# Designing a minibinder against a Cellulomonas YCII-related protein

The target is a YCII-related domain-containing protein from Cellulomonas.

Target sequence: MTTATHLVLLRGDERAWEARTDDELAANSAAHVRFTALAAERGHTIVRGEELGPTALGKVVRRRAGTTTSVSDGPFGETTEIVGGLYLVATTDVDDLAALIADTLNEDAEIRPLVLHP

Starting binder: PEDNAMAQFFIDLAEGKLSRIRRRVKDPESRRGIAGLAREAVEIFIRAMPEELSPRQRRALDRLLDEFAAIERE

Computed backbone of the complex, before any changes:
């Protein structure tokens, strides 16, 4: 059974990410390969992972209390950090997952438990 | 057994890494170092999931292990 329990959101500065050299991209890619392998070894099952495209190719939908909904192109305009990727992970030890991310990845991360809906 | 989705995600990630090393990483020390880390990661993954790999996934991992090791020895 491989039902995910947590979502990992990888955050960072899109301009900095776009400025990376080929060597920096290769090092970052190697870090994610290593993270994935160590996660499996330590009992964290990566159910799915996705890299997200540029925010300019995305859409932003906003709602405000008492106003109409708007739709615009990305990025979500009030933050300097964006989500660049995600992992869906099945784990029973979120503290260990967080420690592993800290030891292996060069991106900021937010880990949120998933809510099952009946 | 059928392909394992987690293993396939890892294999695809590692194959992309191999391709990037071959095409983009020119500095010999960087090539060897990055390939060594990738080889270690493949070994760890195989150790973690020995019974859950399809035959074609096992062959892909074994090939990746050999290819990274060859670059590491350059």

Every structure and outcome here is a computational prediction, and none has been tested in the laboratory.

## Where the binder's helices meet the target

Trial 1 makes p.Arg20Leu and p.Phe45Ile in the starting binder, our first template, and computed binding stays about level. In helix 1, Arg20 reaches the target's Leu25 and Ala26, whereas leucine reaches only Ala26. In helix 2, Ile45 keeps the target's Ala37 but gives up Ala40, as does the binder's Ala48. These contacts appear dispensable here, but the template stays unchanged.

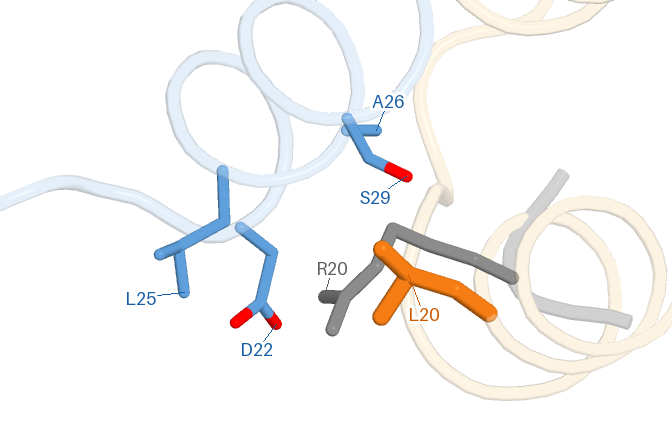
The p.Arg20Leu site by target Asp22, Leu25, Ala26 and Ser29, with the old side chain gray, the new one orange and target residues blue. Only one of the repeated predictions is pictured each time, with dashes for its possible hydrogen bonds; a bond that most other predictions lack is treated as absent in the text.

Trial 2, p.Phe9Met, is computed to be unfavorable. Phe9, in helix 1, lies against the target's Thr36 and the strand residues Ile46, Gly49 and Tyr87. With methionine, the binder has no reliable placement. Glycine leaves room for a flat ring to approach the backbone, and a flexible chain probably fills that space less well.

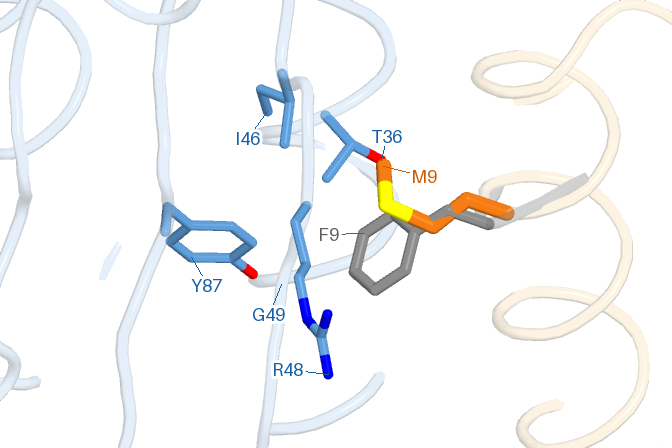
The p.Phe9Met site with target Thr36, Ile46, Arg48, Gly49 and Tyr87.

Trial 3 combines p.Leu13Ile, p.Arg20Ala and p.Ala41Met, and computed binding goes down. Originally, Leu13 and Ala41 both touch the target's Val33, with Ala41 also meeting Arg34 and Arg20 covering Leu25 and Ala26. The variant's position is uncertain. Methionine may crowd a spot that suits alanine, though the other mutations could equally be responsible.

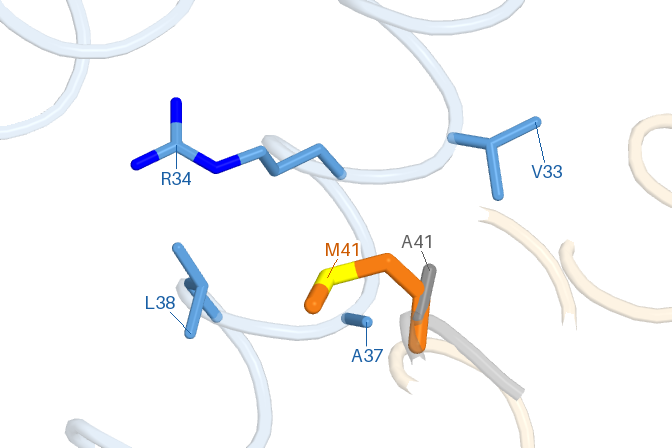
The p.Ala41Met site beside target Val33, Arg34, Ala37 and Leu38.

## The binder's N-terminal end and the patch around target Val33

Trial 4 pairs p.Met6Gln with p.Ala41Ser and is expected to give a stronger binder, so it becomes the template. Gln6 still rests on the target's Thr45, and Ser41 on its Val33 and Arg34. The differences lie elsewhere: the binder's Leu13 gains target Thr36, its Leu37 gains target Ala30 and Arg34, and its Arg47 loses a salt bridge to target Glu41. The helices may settle more snugly, but neither mutation can be credited alone.

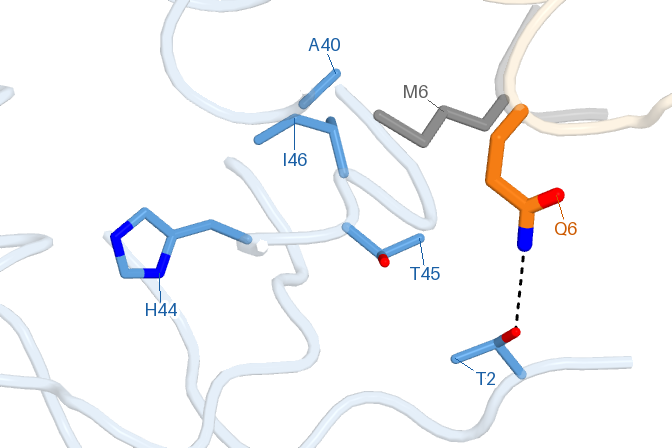
The p.Met6Gln site with target Thr2, Ala40, His44, Thr45 and Ile46.

In trial 5, p.Leu13Met, p.Lys26Glu and p.Ala48Val together are expected to hurt binding. Met13 adds the target's His32 to Val33 and Thr36, Val48 stays on its Ala40 and Glu41, and the Arg47 salt bridge returns, although binder Lys17 leaves target Val33. Loop position 26 only grazes the target's Asp23, but replacing a positive charge with a negative one there may be repulsive. Added contacts do not guarantee a better prediction.

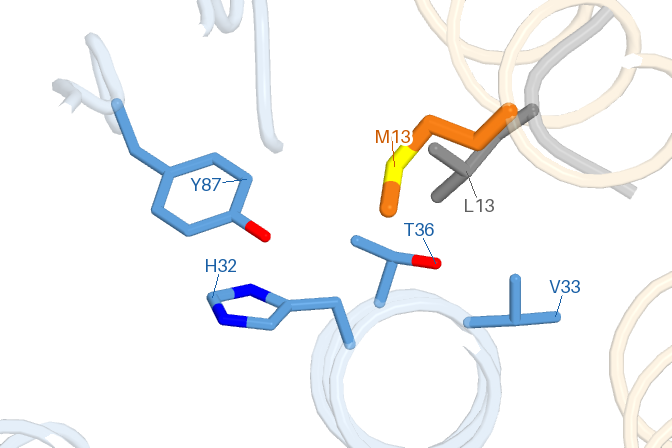
The p.Leu13Met site among target His32, Val33, Thr36 and Tyr87.

Trial 6, p.Glu2Leu, leaves computed binding essentially unchanged and is not kept. Neither side chain makes lasting contact from this N-terminal loop. A few distant contacts disappear, including a hydrogen bond from binder Ser30 to target Asp23, with no evident cost.

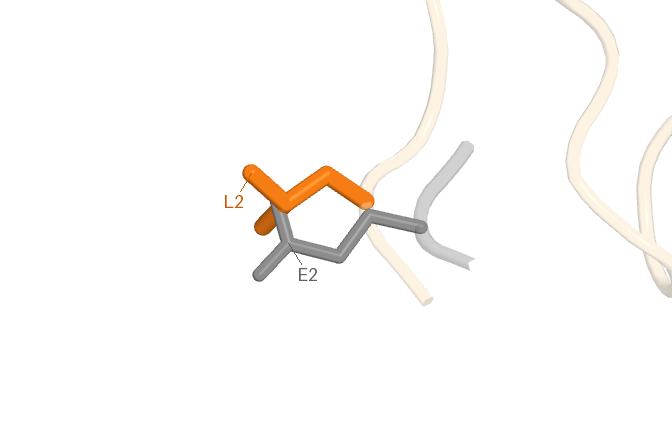
The p.Glu2Leu site, with no target residue near enough to draw.

## Along the target's helix, from Asp22 to Glu41

With p.Phe10Val and p.Ile44Trp in trial 7, computed binding drops sharply. In the template, Phe10 covers the target's Val33 and Ala37, while Ile44 fits against its Ala37, Leu38 and Glu41. No convincing complex emerges for the variant. Shrinking one side chain and enlarging the other plausibly spoils the fit on both sides of target Ala37.

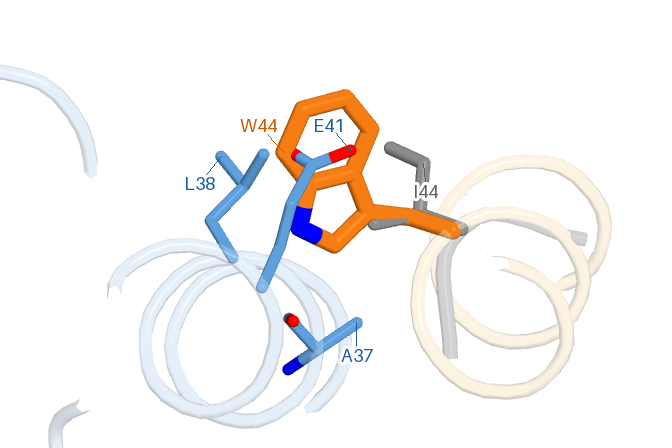
The p.Ile44Trp variant laid onto the template's pose, by target Ala37, Leu38 and Glu41.

Trial 8 introduces p.Glu15Arg, p.Ile34Phe and p.Ala38Gly, and computed binding rises sharply, making this the new template. Only position 34, in helix 2, steadily touches the target, at Ala26 and Ala27 both before and after. Alanines leave an open, nonpolar surface that a broad ring could cover well. Elsewhere, binder Leu13 gains target His32 and Arg20 gains Leu25, while Lys17 leaves Ser29. Binder Asp27 no longer sits close to the like-charged target Asp23, and Ser30 loses its hydrogen bond there. Better packing and less repulsion may both contribute, but the gain belongs to the three mutations jointly.

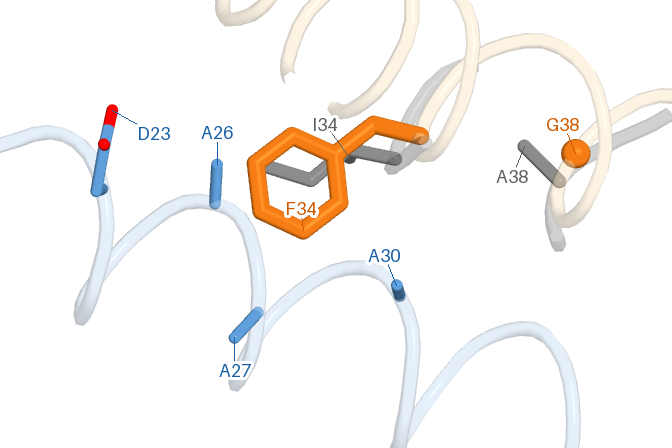
The p.Ile34Phe and p.Ala38Gly sites with target Asp23, Ala26, Ala27 and Ala30.

Trial 9, with p.Leu13Thr, p.Arg24His and p.Phe34Arg, is expected to be a much weaker binder. The template's Leu13 covers target His32, Val33 and Thr36, its Arg24 meets Asp22, and its Phe34 covers Ala26 and Ala27. The variant cannot be placed with confidence. Two hydrophobic contact residues turn polar at once, which probably suits these largely nonpolar patches poorly.

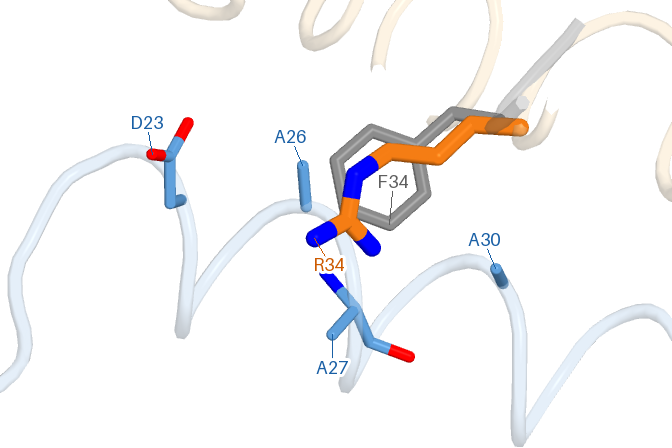
The p.Phe34Arg site facing target Asp23, Ala26, Ala27 and Ala30.

The mutations of trial 10, p.Arg24Leu, p.Arg47Ala and p.Met49Trp, are computed to be highly unfavorable. Beforehand, Arg24 lies against the target's Asp22, Arg47 brushes its Glu41, and the loop residue Met49 touches its Ala40. Afterward, no binding position is well defined. Removing two positive charges near acidic residues could explain this, as could the bulk of tryptophan.

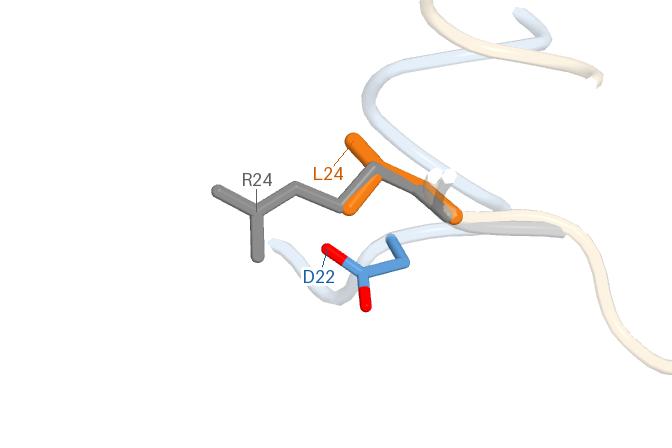
The p.Arg24Leu variant laid onto the template's pose, next to target Asp22.

Trial 11, p.Leu37Ile, makes no real difference to computed binding. Leucine only skims the target's Ala30, whereas isoleucine sits against it, and binder Phe34 picks up target Asp23. These small additions apparently matter little, and the template keeps leucine.

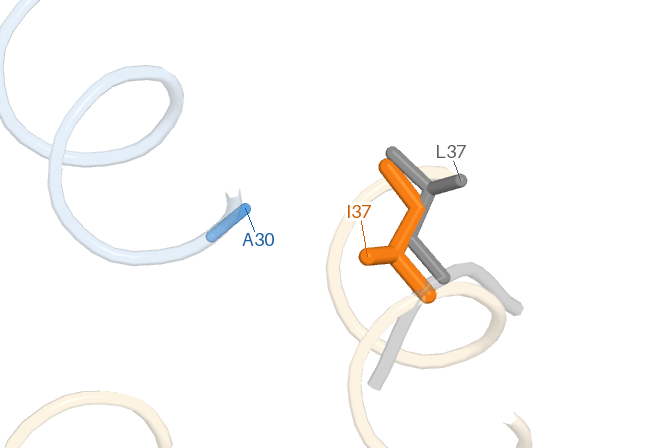
The p.Leu37Ile site beside target Ala30.

## The edges of the interface

In trial 12, p.Arg24Lys with p.Glu43Gln is inferior by the score. Lysine touches the target's Asp22 just as arginine does, and position 43 has no persistent contact either way, so the contacts do not explain the decline. Keeping a positive charge at position 24 is not enough to preserve the prediction in this pair.

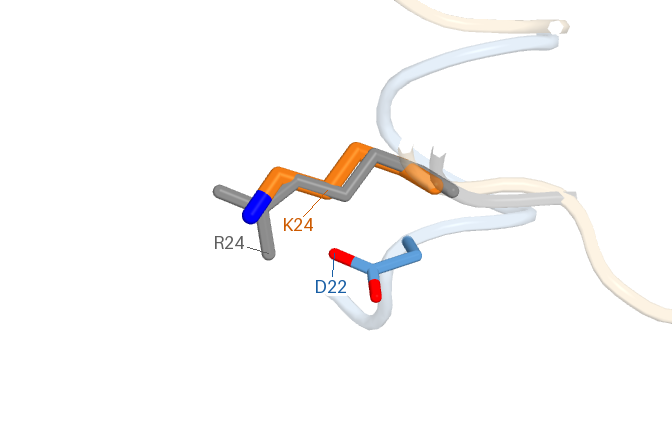
The p.Arg24Lys site next to target Asp22.

Trial 13 brings p.Gln6Lys and p.Ile44Leu, which are expected to hurt binding badly. Gln6 had met the target's Thr45, and Ile44 its Ala37, Leu38 and Glu41, but the variant finds no dependable arrangement. Leucine branches farther from the backbone than isoleucine and may fit differently, while lysine adds a charge. The two effects cannot be separated.

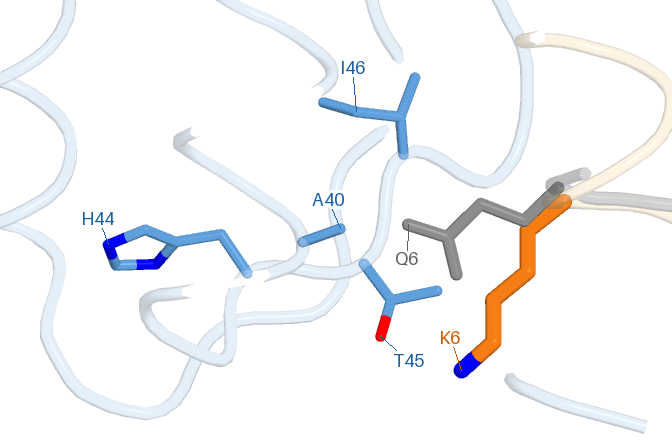
The p.Gln6Lys site with target Ala40, His44, Thr45 and Ile46.

Computed binding goes down in trial 14, which combines p.Leu37Gln, p.Ile44Val and p.Phe45Trp. Gln37 grazes the target's Ala30 much as leucine does. The shorter Val44 retains target Ala37 and Glu41 but loses Leu38, and Trp45, despite its size, retains Ala37 but loses Ala40. Binder Phe10 also slips off target Thr36. Thinner packing along this end of the target's helix is a likely cause.

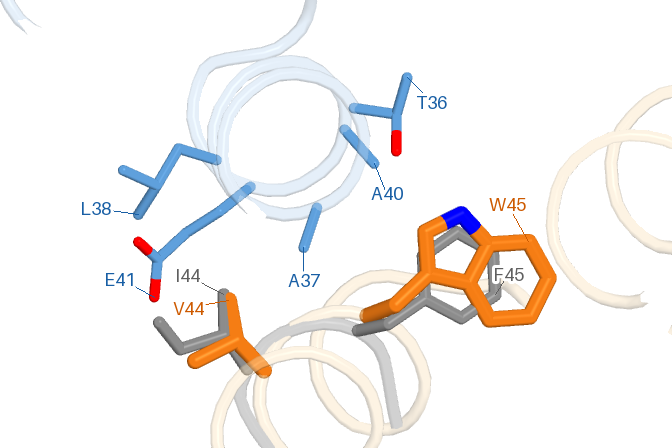
The p.Ile44Val and p.Phe45Trp sites by target Thr36, Ala37, Leu38, Ala40 and Glu41.

Trial 15 repeats p.Glu2Leu on the current template, and again computed binding holds steady. Both residues stay clear of lasting target contact, so leucine presumably has nothing to bury against. The mutation is not adopted.

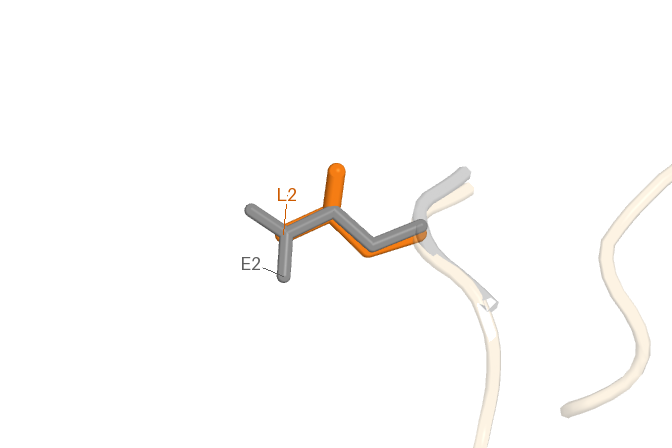
The p.Glu2Leu site, again with no target residue within drawing range.

## Helix 1, from the target's strands to its Ser29

Trial 16, p.Phe9Val, is expected to give a weaker binder. Phenylalanine contacts the target's Ile46, Gly49 and Tyr87, whereas valine touches only its Arg48. Binder Leu13 also loses target His32 and Val33, although Lys17 regains Ser29. Together with the methionine result, this suggests that the ring both fills its own site and helps seat helix 1.

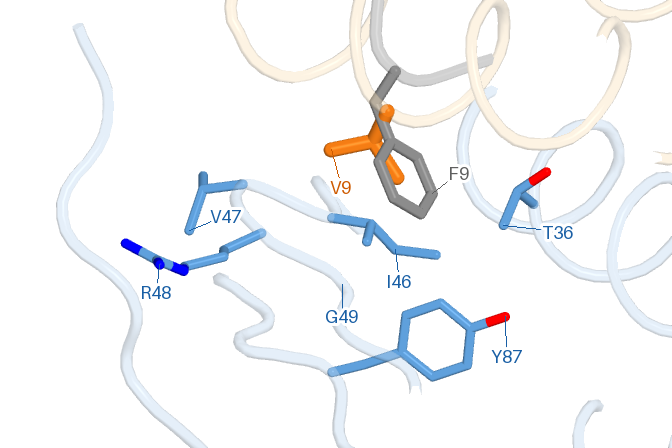
The p.Phe9Val site with target Thr36, Ile46, Val47, Arg48, Gly49 and Tyr87.

Trial 17, comprising p.Phe9Ile, p.Arg24His and p.Phe34Lys, is far inferior by the score. Ile9 reaches the target's Ile46 and Arg48 but misses Gly49 and Tyr87. Lys34 keeps target Ala26 but loses Ala27, and binder Leu13 leaves target Val33. His24 gains a hydrogen bond to target Asp22, which seemingly cannot make up for the loss of two aromatic rings.

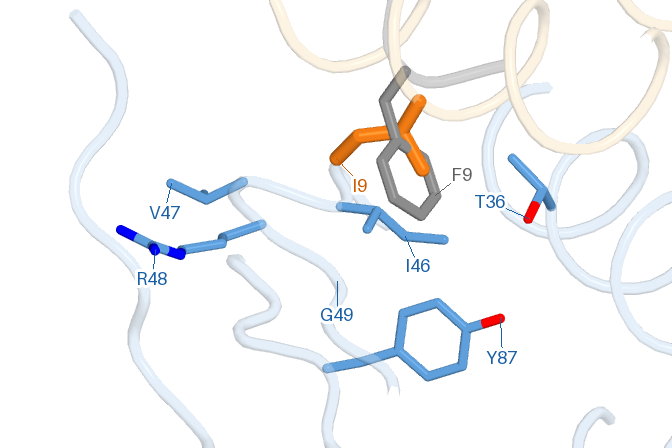
The p.Phe9Ile site with target Thr36, Ile46, Val47, Arg48, Gly49 and Tyr87.

Trial 18, p.Lys17Leu, is computed to be favorable and becomes the template. Lysine lies on the target's Ala30 and Val33, and leucine keeps both while adding Ser29. Binder Phe34 also gains target Asp23, and Leu37 settles onto target Ala30. As a lone mutation, this one earns the credit. Leucine probably suits this mostly nonpolar patch because it covers it without bringing a charge that needs water.

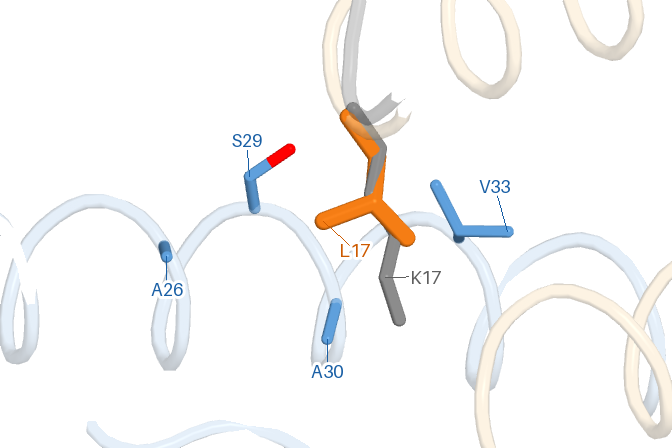
The p.Lys17Leu site facing target Ala26, Ser29, Ala30 and Val33.

Trial 19 makes p.Gln6Met, p.Leu37Glu and p.Ser41Ala, is computed to be neutral, and is not kept. Met6 extends beyond the target's Thr45 to Ala39, Ala40 and Ile46, while Glu37 stays on its Ala30 and Ala41 on its Val33. Target Thr36 trades contact with binder Leu13 for contact with Phe9. Both mutations from trial 4 are undone without a net penalty, so they do not appear essential in this setting.

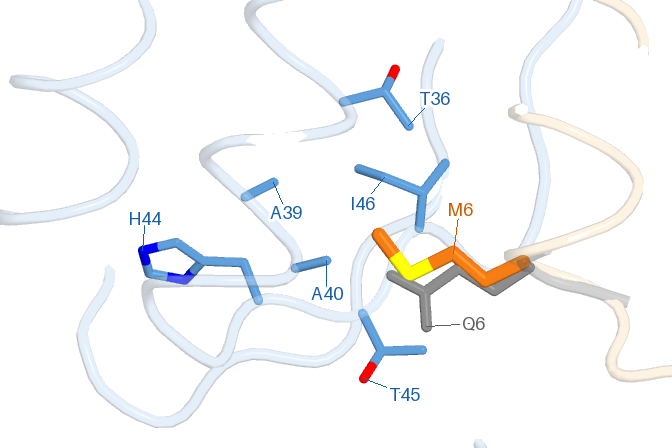
The p.Gln6Met site with target Thr36, Ala39, Ala40, His44, Thr45 and Ile46.

## The interface as a whole

The best design is the template from trial 18, carrying p.Met6Gln, p.Glu15Arg, p.Lys17Leu, p.Ile34Phe, p.Ala38Gly and p.Ala41Ser. It is expected to be a much stronger binder than the starting design, and its interface is predicted with confidence.

Final binder: PEDNAQAQFFIDLARGLLSRIRRRVKDPESRRGFAGLGRESVEIFIRAMPEELSPRQRRALDRLLDEFAAIERE

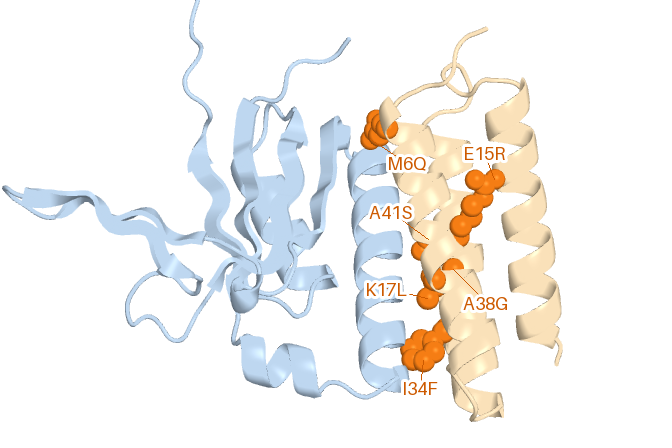
The whole final complex, with the target pale blue, the binder pale orange and the side chains that differ from the start as orange spheres.

The predictions favor a binder whose two helices cover the target's alanine-rich helix with hydrophobic side chains and reach onto the adjoining strands. Single mutations give the clearest lessons: an aromatic Phe9 against target Ile46, Gly49 and Tyr87, and a nonpolar Leu17 against target Ser29, Ala30 and Val33.

Combined mutations give less certain support for the rest. They favor Phe10 and Leu13 around target Val33 and Thr36, Phe34 over target Ala26 and Ala27, and Ile44 against target Ala37, Leu38 and Glu41. They also lean toward a small residue at binder position 41 and arginine at position 24, beside target Asp22. Binder positions 2 and 37 look permissive, position 6 accepts glutamine or methionine, and positions 20 and 45 tolerate leucine and isoleucine together.

The predictions disfavor trading the Phe9 ring for a smaller or more flexible side chain. More tentatively, they argue against charged residues at binder position 34, reshaping Ile44, placing tryptophan near the target's Ala37 and Ala40, and giving up hydrophobic coverage for an extra hydrogen bond.